# Editing a nanobody against a Lachnospiraceae anti-sigma factor antagonist

The target is an anti-sigma factor antagonist from Lachnospiraceae.

Target sequence: MTVEKEQNGDTLIVKICGSVDANTANDLRSELIDEFDDVRLVHFNMKDMDYISSAGLRVILEVYQILEEKEGKLIIENVREEIRDIFELTGFPKYMEFRY

Starting nanobody: QVQLQESGGGLVQAGDSLRLSCAASGRSISSLSAGWFRQAPGKEREFVAASSEGTNYADSVKGRFTISRNNAKNTVYLQMNSLKPEDTAVYYCVASLKLLPIPTPDPLLYLYWGQGTQVTVSS

Predicted structure:
């Protein structure tokens, strides 16, 4: 699993590549948790993400909570069709915007 | 920023009742899914009950345990009746976003955890 980050102003773009599971979720968390000082908008680009487990979903929730506390926004982009149900079945679209 | 504090644990005999309380701060519980997990020594954390728009109970506690809320006191309760030695565990209050009308039994989707309160049921 690899993570590419690009910040432009108050926008952070995070590209997730590979699988986010119990073995890699802490690596994703470590890449993100201290990056929000001047960030109000986060995009997760999931085009190259193959899978996400509950451990990965927890990281997404933590990021959402940080942004909500500062009235920021989280956008999830390019989730592959074969794994979209993971997000739908856990109720994530109620809280964050999805773009396909 | 949601902080959870449990109380009401203790040592009781089989067949007794206990009521656990969980006081929340930082956010109104009316906006949260909130509930309870437990962990016995040497075992993994086990879902007990949670409340959101609806409720969810582990099969092992259905009919004996009841989850409830007082939104004005920002408090979640677990009424535990007909306690058994198998109910002995540390009980953790948990909370997260209201993702689904029926709250999830998955511990990884609860962002906030209390310190835990010990419940010991002797035979």
């Amino acid at each position: 699993m690899t993570v590419e980050k690009e910040q432009n102003g108050d926008t952070l773009i995070v590209k997730i590549c590979g699988s986010v599971d119990a073995n890699t979720a802490n690596d994703l968390r470590s890449e993100l948790i201290d990056e929000f000082d001047d960030v109000r908008l986060v995009h997760f680009n999931m085009k190259d993400m193959d899978y996400i487990s509950s451990a990965g979903l927890r990281v997404i929730l933590e990021v959402y909570q940080i942004l909500e506390e500062k009235e920021g926004k989280l956008i999830i982009e390019n989730v592959r069709e074969e794994i979209r149900d993971i997000f739908e079945l856990t109720g994530f679209p109620k809280y964050m915007e999805f773009r396909y | 920023q949601v902080q959870l504090q449990e109380s009401g644990g203790g040592l009781v005999q089989a067949g007794d009742s206990l009521r656990l309380s969980c006081a929340a701060s930082g956010r109104s519980i009316s906006s949260l899914s909130a509930g309870w997990f437990r962990q016995a020594p040497g075992k993994e954390r086990e879902f007990v009950a949670a409340s959101s728009e609806g409720t969810n109970y582990a099969d092992s506690v259905k009919g004996r345990f009841t989850i409830s809320r007082n939104n004005a006191k920002n408090t979640v309760y677990l009424q535990m009746n007909s306690l058994k030695p198998e109910d002995t565990a540390v009980y953790y209050c948990v909370a997260s976003l209201k993702l689904l009308p029926i709250p999830t039994p998955d511990p990884l989707l609860y962002l906030y955890w209390g310190q835990g309160t010990q419940v010991t049921v002797s035979s």

Every structure and every verdict on binding here comes from computation, not measurement.

## K98M and L108D

Making K98M and L108D together in the binder's CDR3 leaves predicted binding about where it was. M98 keeps the lysine's backbone hydrogen bonds to target K94 and Y95, which suggests that these depend little on the side chain. D108 gives up the leucine's contact with target A55 but gains a hydrogen bond to S54, and the backbone bond to R58 survives. The gain and loss may simply cancel. The starting design remains the incumbent.

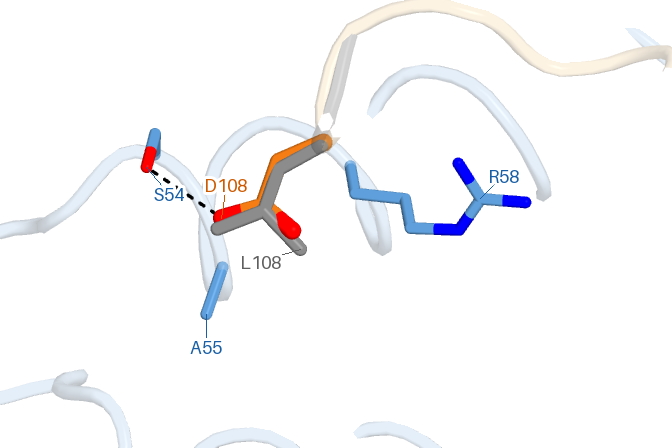
L108D beside target S54, A55 and R58, with the old side chain in gray, the new one in orange and target residues in blue. Throughout, dashed lines are the polar contacts of just the one model drawn; only those that persist from model to model count as bonds in the text.

## L99M and Y112Q

The CDR3 edits L99M and Y112Q are predicted to diminish binding sharply. In the incumbent, L99 sits against a hydrophobic patch formed by target L61, F92 and Y95, while Y112 lies along target Q65 and hydrogen bonds to it. The variant cannot be placed reliably, so its contacts are unknown. A more flexible methionine may fit the patch less well, and glutamine lacks the tyrosine's broad ring, but either edit could be responsible. Neither is kept.

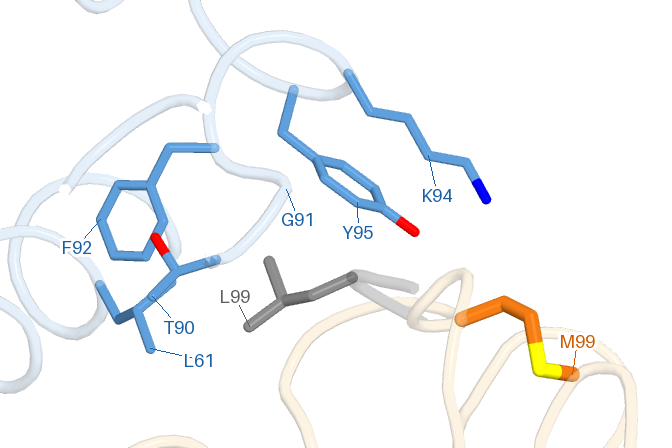
L99M, with the variant overlaid on the incumbent's pose, among target residues including L61, F92 and Y95.

## L108K

On its own, L108K is predicted to diminish binding. Like the leucine, the lysine rests against target S54 and A55 and makes a backbone hydrogen bond to R58, so no lost contact explains the result. One plausible cause is electrostatic, since the edit brings a positive charge close to that arginine. The incumbent stands.

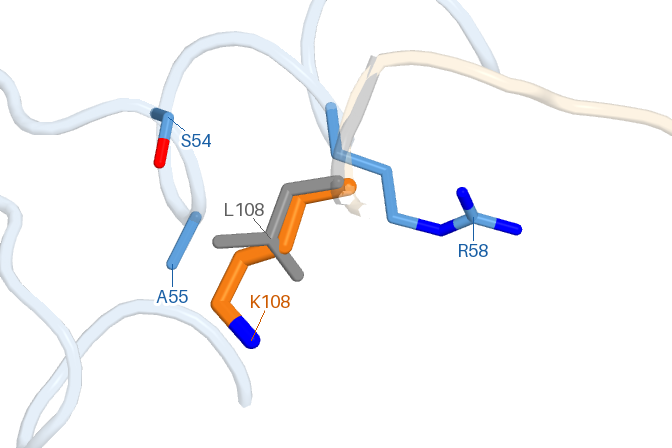
L108K next to target S54, A55 and R58.

## L99I and L108Y

Predicted binding falls steeply with L99I and L108Y, and both are dropped. No dependable pose emerges. Isoleucine is as hydrophobic as leucine but branches closer to the backbone, which could spoil the fit against target L61, F92 and Y95. Tyrosine may be too bulky where binder L108 meets the helix at target S54 and A55. This pair cannot separate the two explanations.

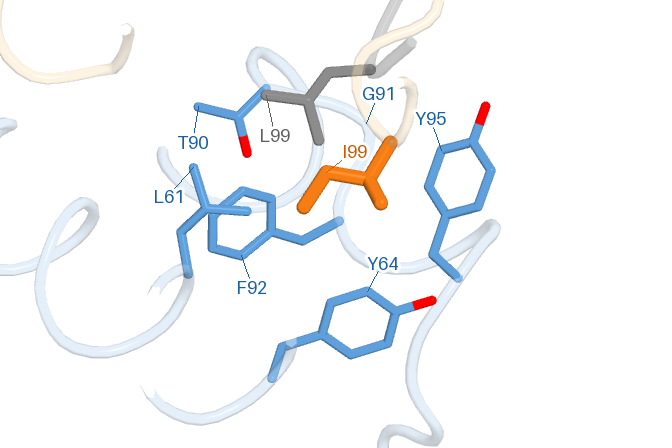
L99I and its target neighbours, including L61, Y64, F92 and Y95.

## L97A and Y110H

Combining L97A with Y110H, both in CDR3, is predicted to diminish binding greatly. Binder L97 normally leans on the rings of target Y64 and Y95, and alanine is probably too short to cover them. Binder Y110 contributes a backbone hydrogen bond to target R58, which histidine could in principle retain, though the tyrosine may also support the loop. The modelled complex is too uncertain to test either idea, and the incumbent is unchanged.

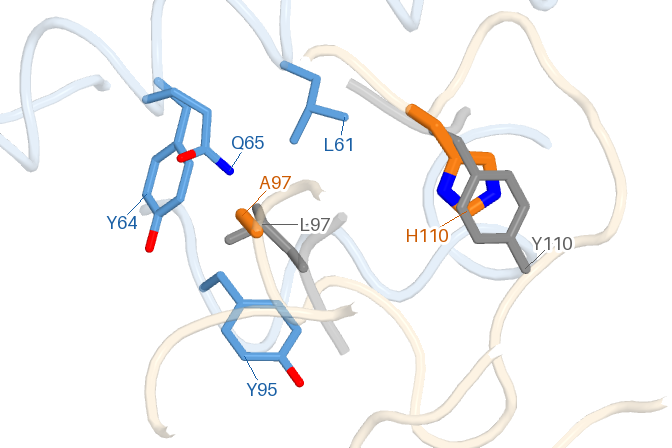
L97A and Y110H with target L61, Y64, Q65 and Y95.

## L108V and L111V

Shortening two leucines, through L108V and L111V, brings a large predicted loss of binding. In the incumbent, L108 meets target S54 and A55, and L111 lies further along the same helical stretch, across L61, E62 and Q65. Valine has less reach, so the loop may lose its hold at either place. The variant has no trustworthy placement and is set aside.

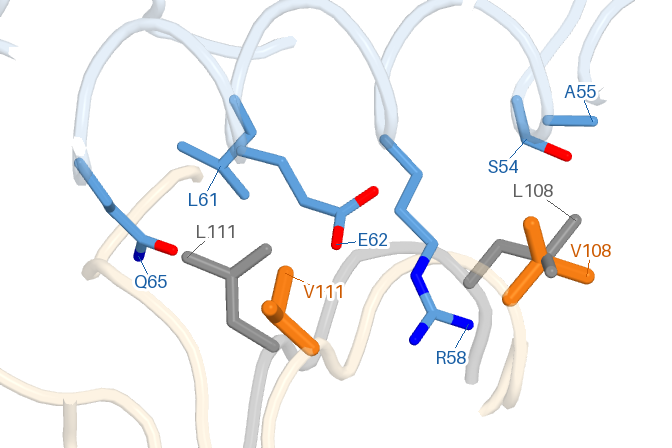
L108V and L111V along target S54, A55, R58, L61, E62 and Q65.

## G54L and P107Y

G54L in the binder's CDR2 and P107Y in CDR3 are together predicted to boost binding. The contacts do not explain why. Binder position 54 makes no consistent contact as glycine or leucine, and position 107 only grazes target R58 as proline or tyrosine. Replacing glycine and proline changes which backbone conformations are accessible, so an effect on loop shape is possible. Both edits pass into the new incumbent.

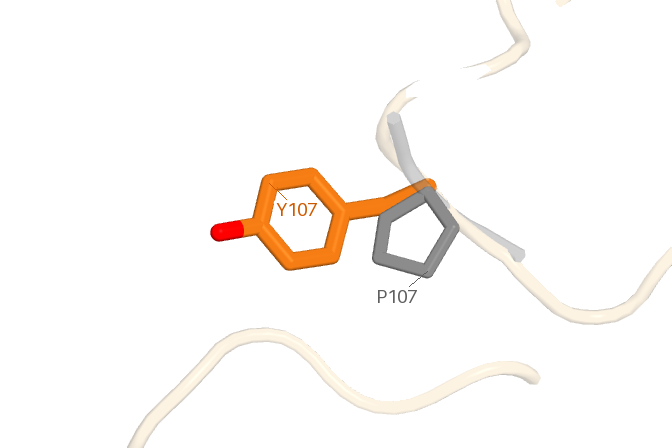
P107Y, with no target residue near enough to be drawn.

## I102V and L108N

The CDR3 pair I102V and L108N is predicted to boost binding over that incumbent. Binder position 102 has no lasting contact with the target before or after. N108 preserves the leucine's contacts with target S54 and A55 and the backbone bond to R58, and adds a hydrogen bond to S54. A small, neutral amide seems a good partner for the serine, although an indirect contribution from V102 cannot be excluded. Both edits are carried forward.

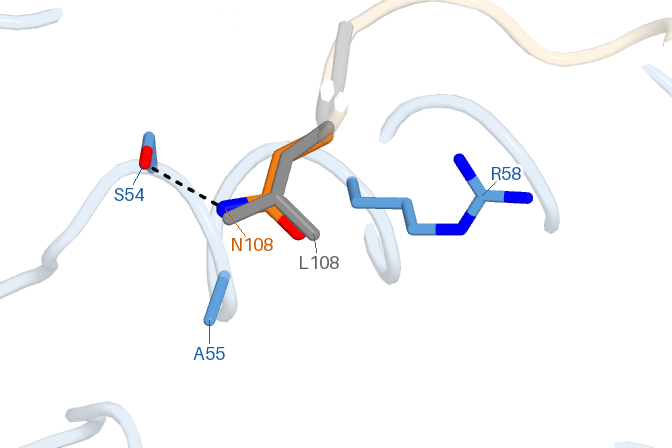
L108N beside target S54, A55 and R58.

## L100F and L111F

Introducing two aromatic rings into CDR3, L100F and L111F, is predicted to diminish binding severely. Binder L100 rests on target T90 and G91, whereas F100 shifts to L89 and T90. F111 keeps target E62 and Q65 but exchanges the hydrophobic L61 for R58.

The disturbance also spreads. Backbone hydrogen bonds from binder Q1 to target E69 and from binder K98 to target K94 disappear, as does the contact of N108 with target A55. The larger side chains appear to push the binder out of its seat, and neither is adopted.

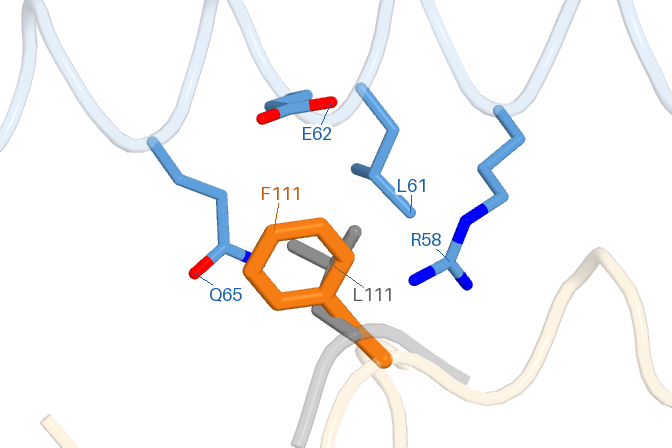
L111F among target R58, L61, E62 and Q65.

## L97P and N108F

With L97P and N108F, predicted binding is far weaker, so the incumbent holds. The variant finds no convincing position on the target. Proline would remove much of the surface that L97 offers target Y64 and Y95, and would also constrain the backbone. Phenylalanine cannot reproduce the asparagine's hydrogen bond to target S54 and needs more room. Either change, or both, could account for the loss.

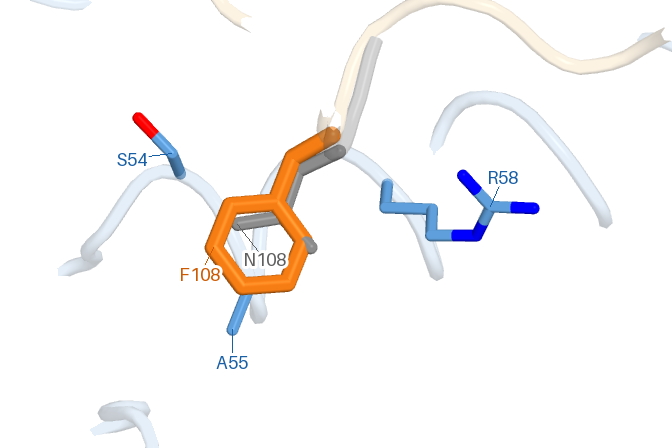
N108F with target S54, A55 and R58.

## L109T

The single CDR3 edit L109T is predicted to diminish binding drastically. Binder L109 makes a hydrophobic contact with target L57, and with threonine in its place the complex can no longer be modelled with confidence. Here the effect belongs to one position. A short, polar, beta-branched side chain apparently cannot do the leucine's work, whether that is covering the target's nonpolar surface or shaping the loop. L109 stays.

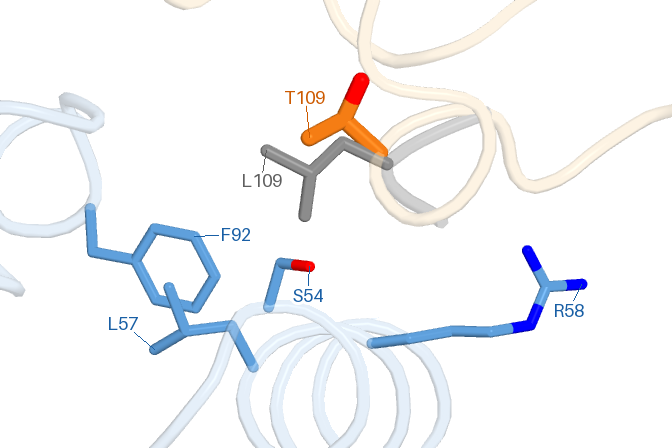
L109T, with the variant superimposed on the incumbent's pose, near target S54, L57, R58 and F92.

## L100N and L111N

A large drop in predicted binding follows L100N and L111N, and the variant is discarded. Its placement is uncertain, so only the old contacts offer guidance: L100 covers target T90 and G91, and L111 spans target L61, E62 and Q65. Asparagine branches like leucine, but burying its amide is costly without a hydrogen-bonding partner. The substitution accepted at binder position 108 may find no such partner at one or both of these sites.

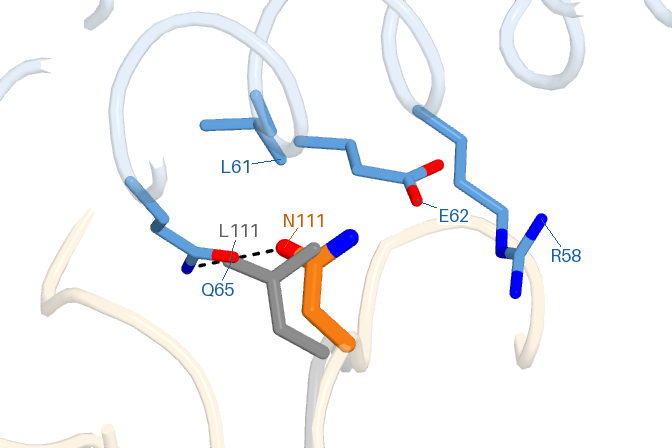
L111N with target R58, L61, E62 and Q65.

## L97M

L97M makes little difference to predicted binding. Methionine maintains the leucine's contacts with target Y64 and Y95 and also reaches L61, with no evident benefit. Taken with the alanine and proline variants, each of which carried a second edit, this suggests that the position is suited to a reasonably long hydrophobic side chain. The incumbent keeps its leucine.

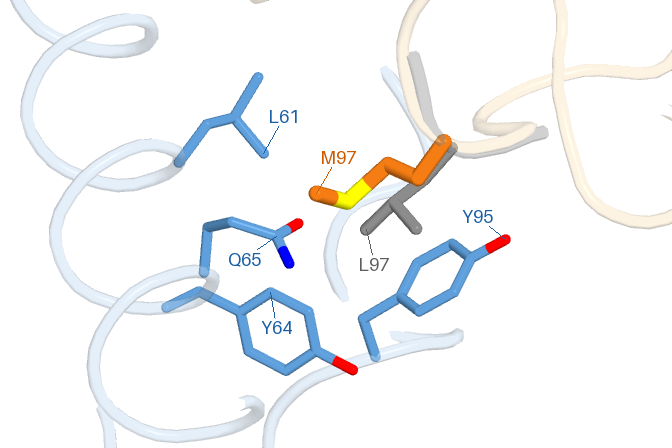
L97M beside target L61, Y64, Q65 and Y95.

## L109I and L111F

Pairing L109I with L111F is predicted to diminish binding substantially, and no reliable pose remains. Isoleucine puts a beta branch where L109 meets target L57, as threonine did, though without the polarity. Phenylalanine at binder position 111 was earlier seen to lose target L61. Both are therefore suspects, and the result does not establish that isoleucine alone would be harmful. Neither edit is retained.

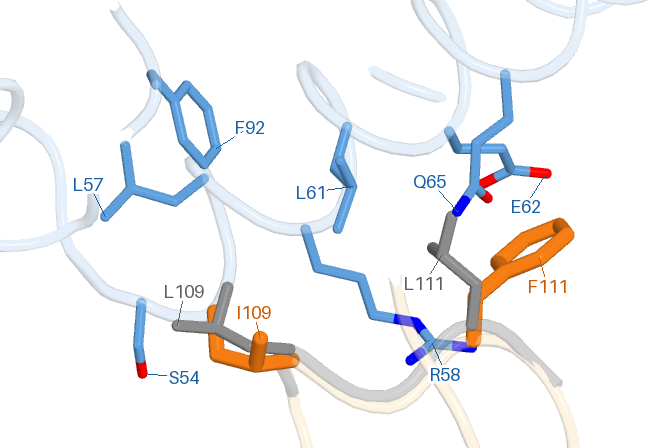
L111F and L109I with target residues including L57, R58, L61, E62 and Q65.

## L100D and N108D

Two acidic edits, L100D and N108D, are predicted to diminish binding. D100 loses the leucine's contacts with target T90 and G91 and merely brushes L89, while binder K98 loses its backbone bond to target K94. D108 reproduces the asparagine's contacts with target S54, A55 and R58. Since aspartate at 108 also appeared in a neutral variant, position 100 is the likelier source of the loss, though it is not isolated here. The incumbent remains.

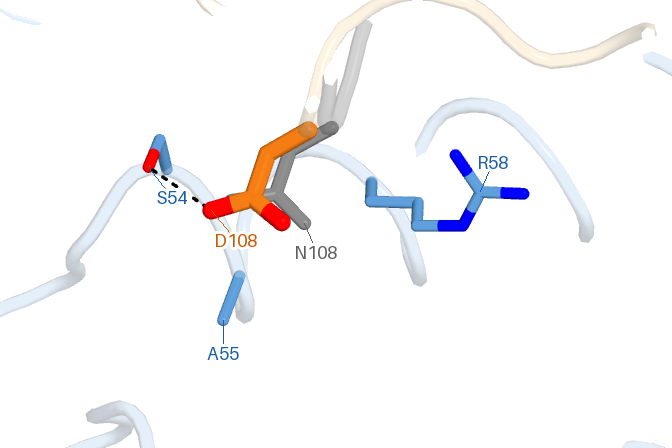
N108D next to target S54, A55 and R58.

## S96G

S96G, near the start of CDR3, is predicted to boost binding and becomes part of the incumbent. The serine only skims target L61, and glycine makes no persistent contact at all. The other changes lie further along the loop: L111 gains a contact with target R58, while N108 leaves target A55 and L109 leaves target L57. Removing the side chain may let CDR3 settle differently against the helix, but the contacts alone do not account for the gain.

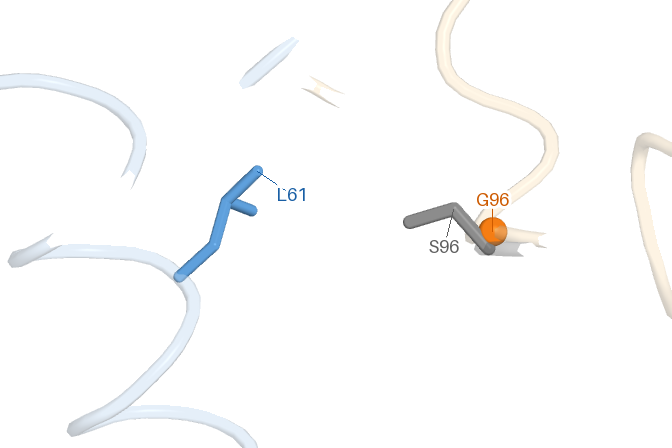
S96G near target L61.

## The final design and what the target wants

The best design overall carries G54L, S96G, I102V, P107Y and L108N. It is predicted to bind far better than the starting nanobody, and its interface is modelled with confidence.

Final sequence: QVQLQESGGGLVQAGDSLRLSCAASGRSISSLSAGWFRQAPGKEREFVAASSELTNYADSVKGRFTISRNNAKNTVYLQMNSLKPEDTAVYYCVAGLKLLPVPTPDYNLYLYWGQGTQVTVSS

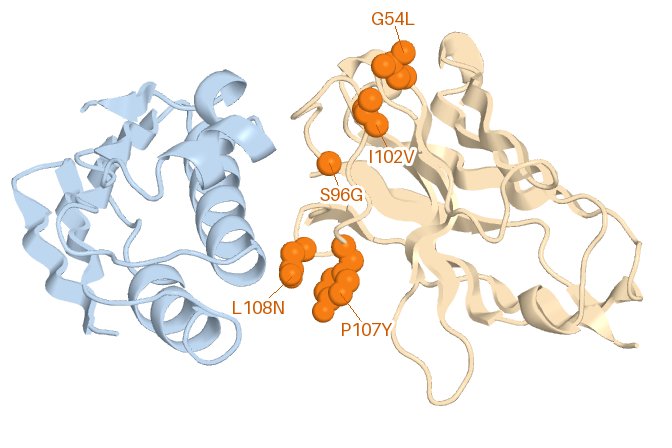
The whole final complex, with the target in pale blue, the binder in pale orange and side chains that differ from the start as orange spheres.

The predictions favor a CDR3 that lays leucine-sized hydrophobic side chains across the target's helices. Binder L97 meets target Y64 and Y95, L99 meets F92 and Y95, and L100 covers T90 and G91. Binder L109 now rests against target L61, and L111 lies over R58, L61 and E62. Methionine serves about equally at 97, but every other variant that alters one of these leucines is predicted to diminish binding. Among those losses, only L109T isolates a position, so the case for the others rests on paired edits.

Polar contacts surround this core. Binder R27 in CDR1 forms a salt bridge with target E68, D106 and N108 hydrogen bond to target S54, and Y112 bonds to target Q65. Backbone hydrogen bonds link binder K98 to target K94 and Y95, and binder Y110 to target R58. R27 and D106 are never edited, so their importance is untested. At 108 the predictions lean toward a small polar side chain such as asparagine and away from lysine, while aromatic residues and valine appear there only in pairs that fare badly.

The models therefore favor preserving the leucine core, without making it shorter, bulkier or more polar, and editing around it. Every improvement includes a position with little or no target contact, which suggests that the way the loops present these side chains also matters.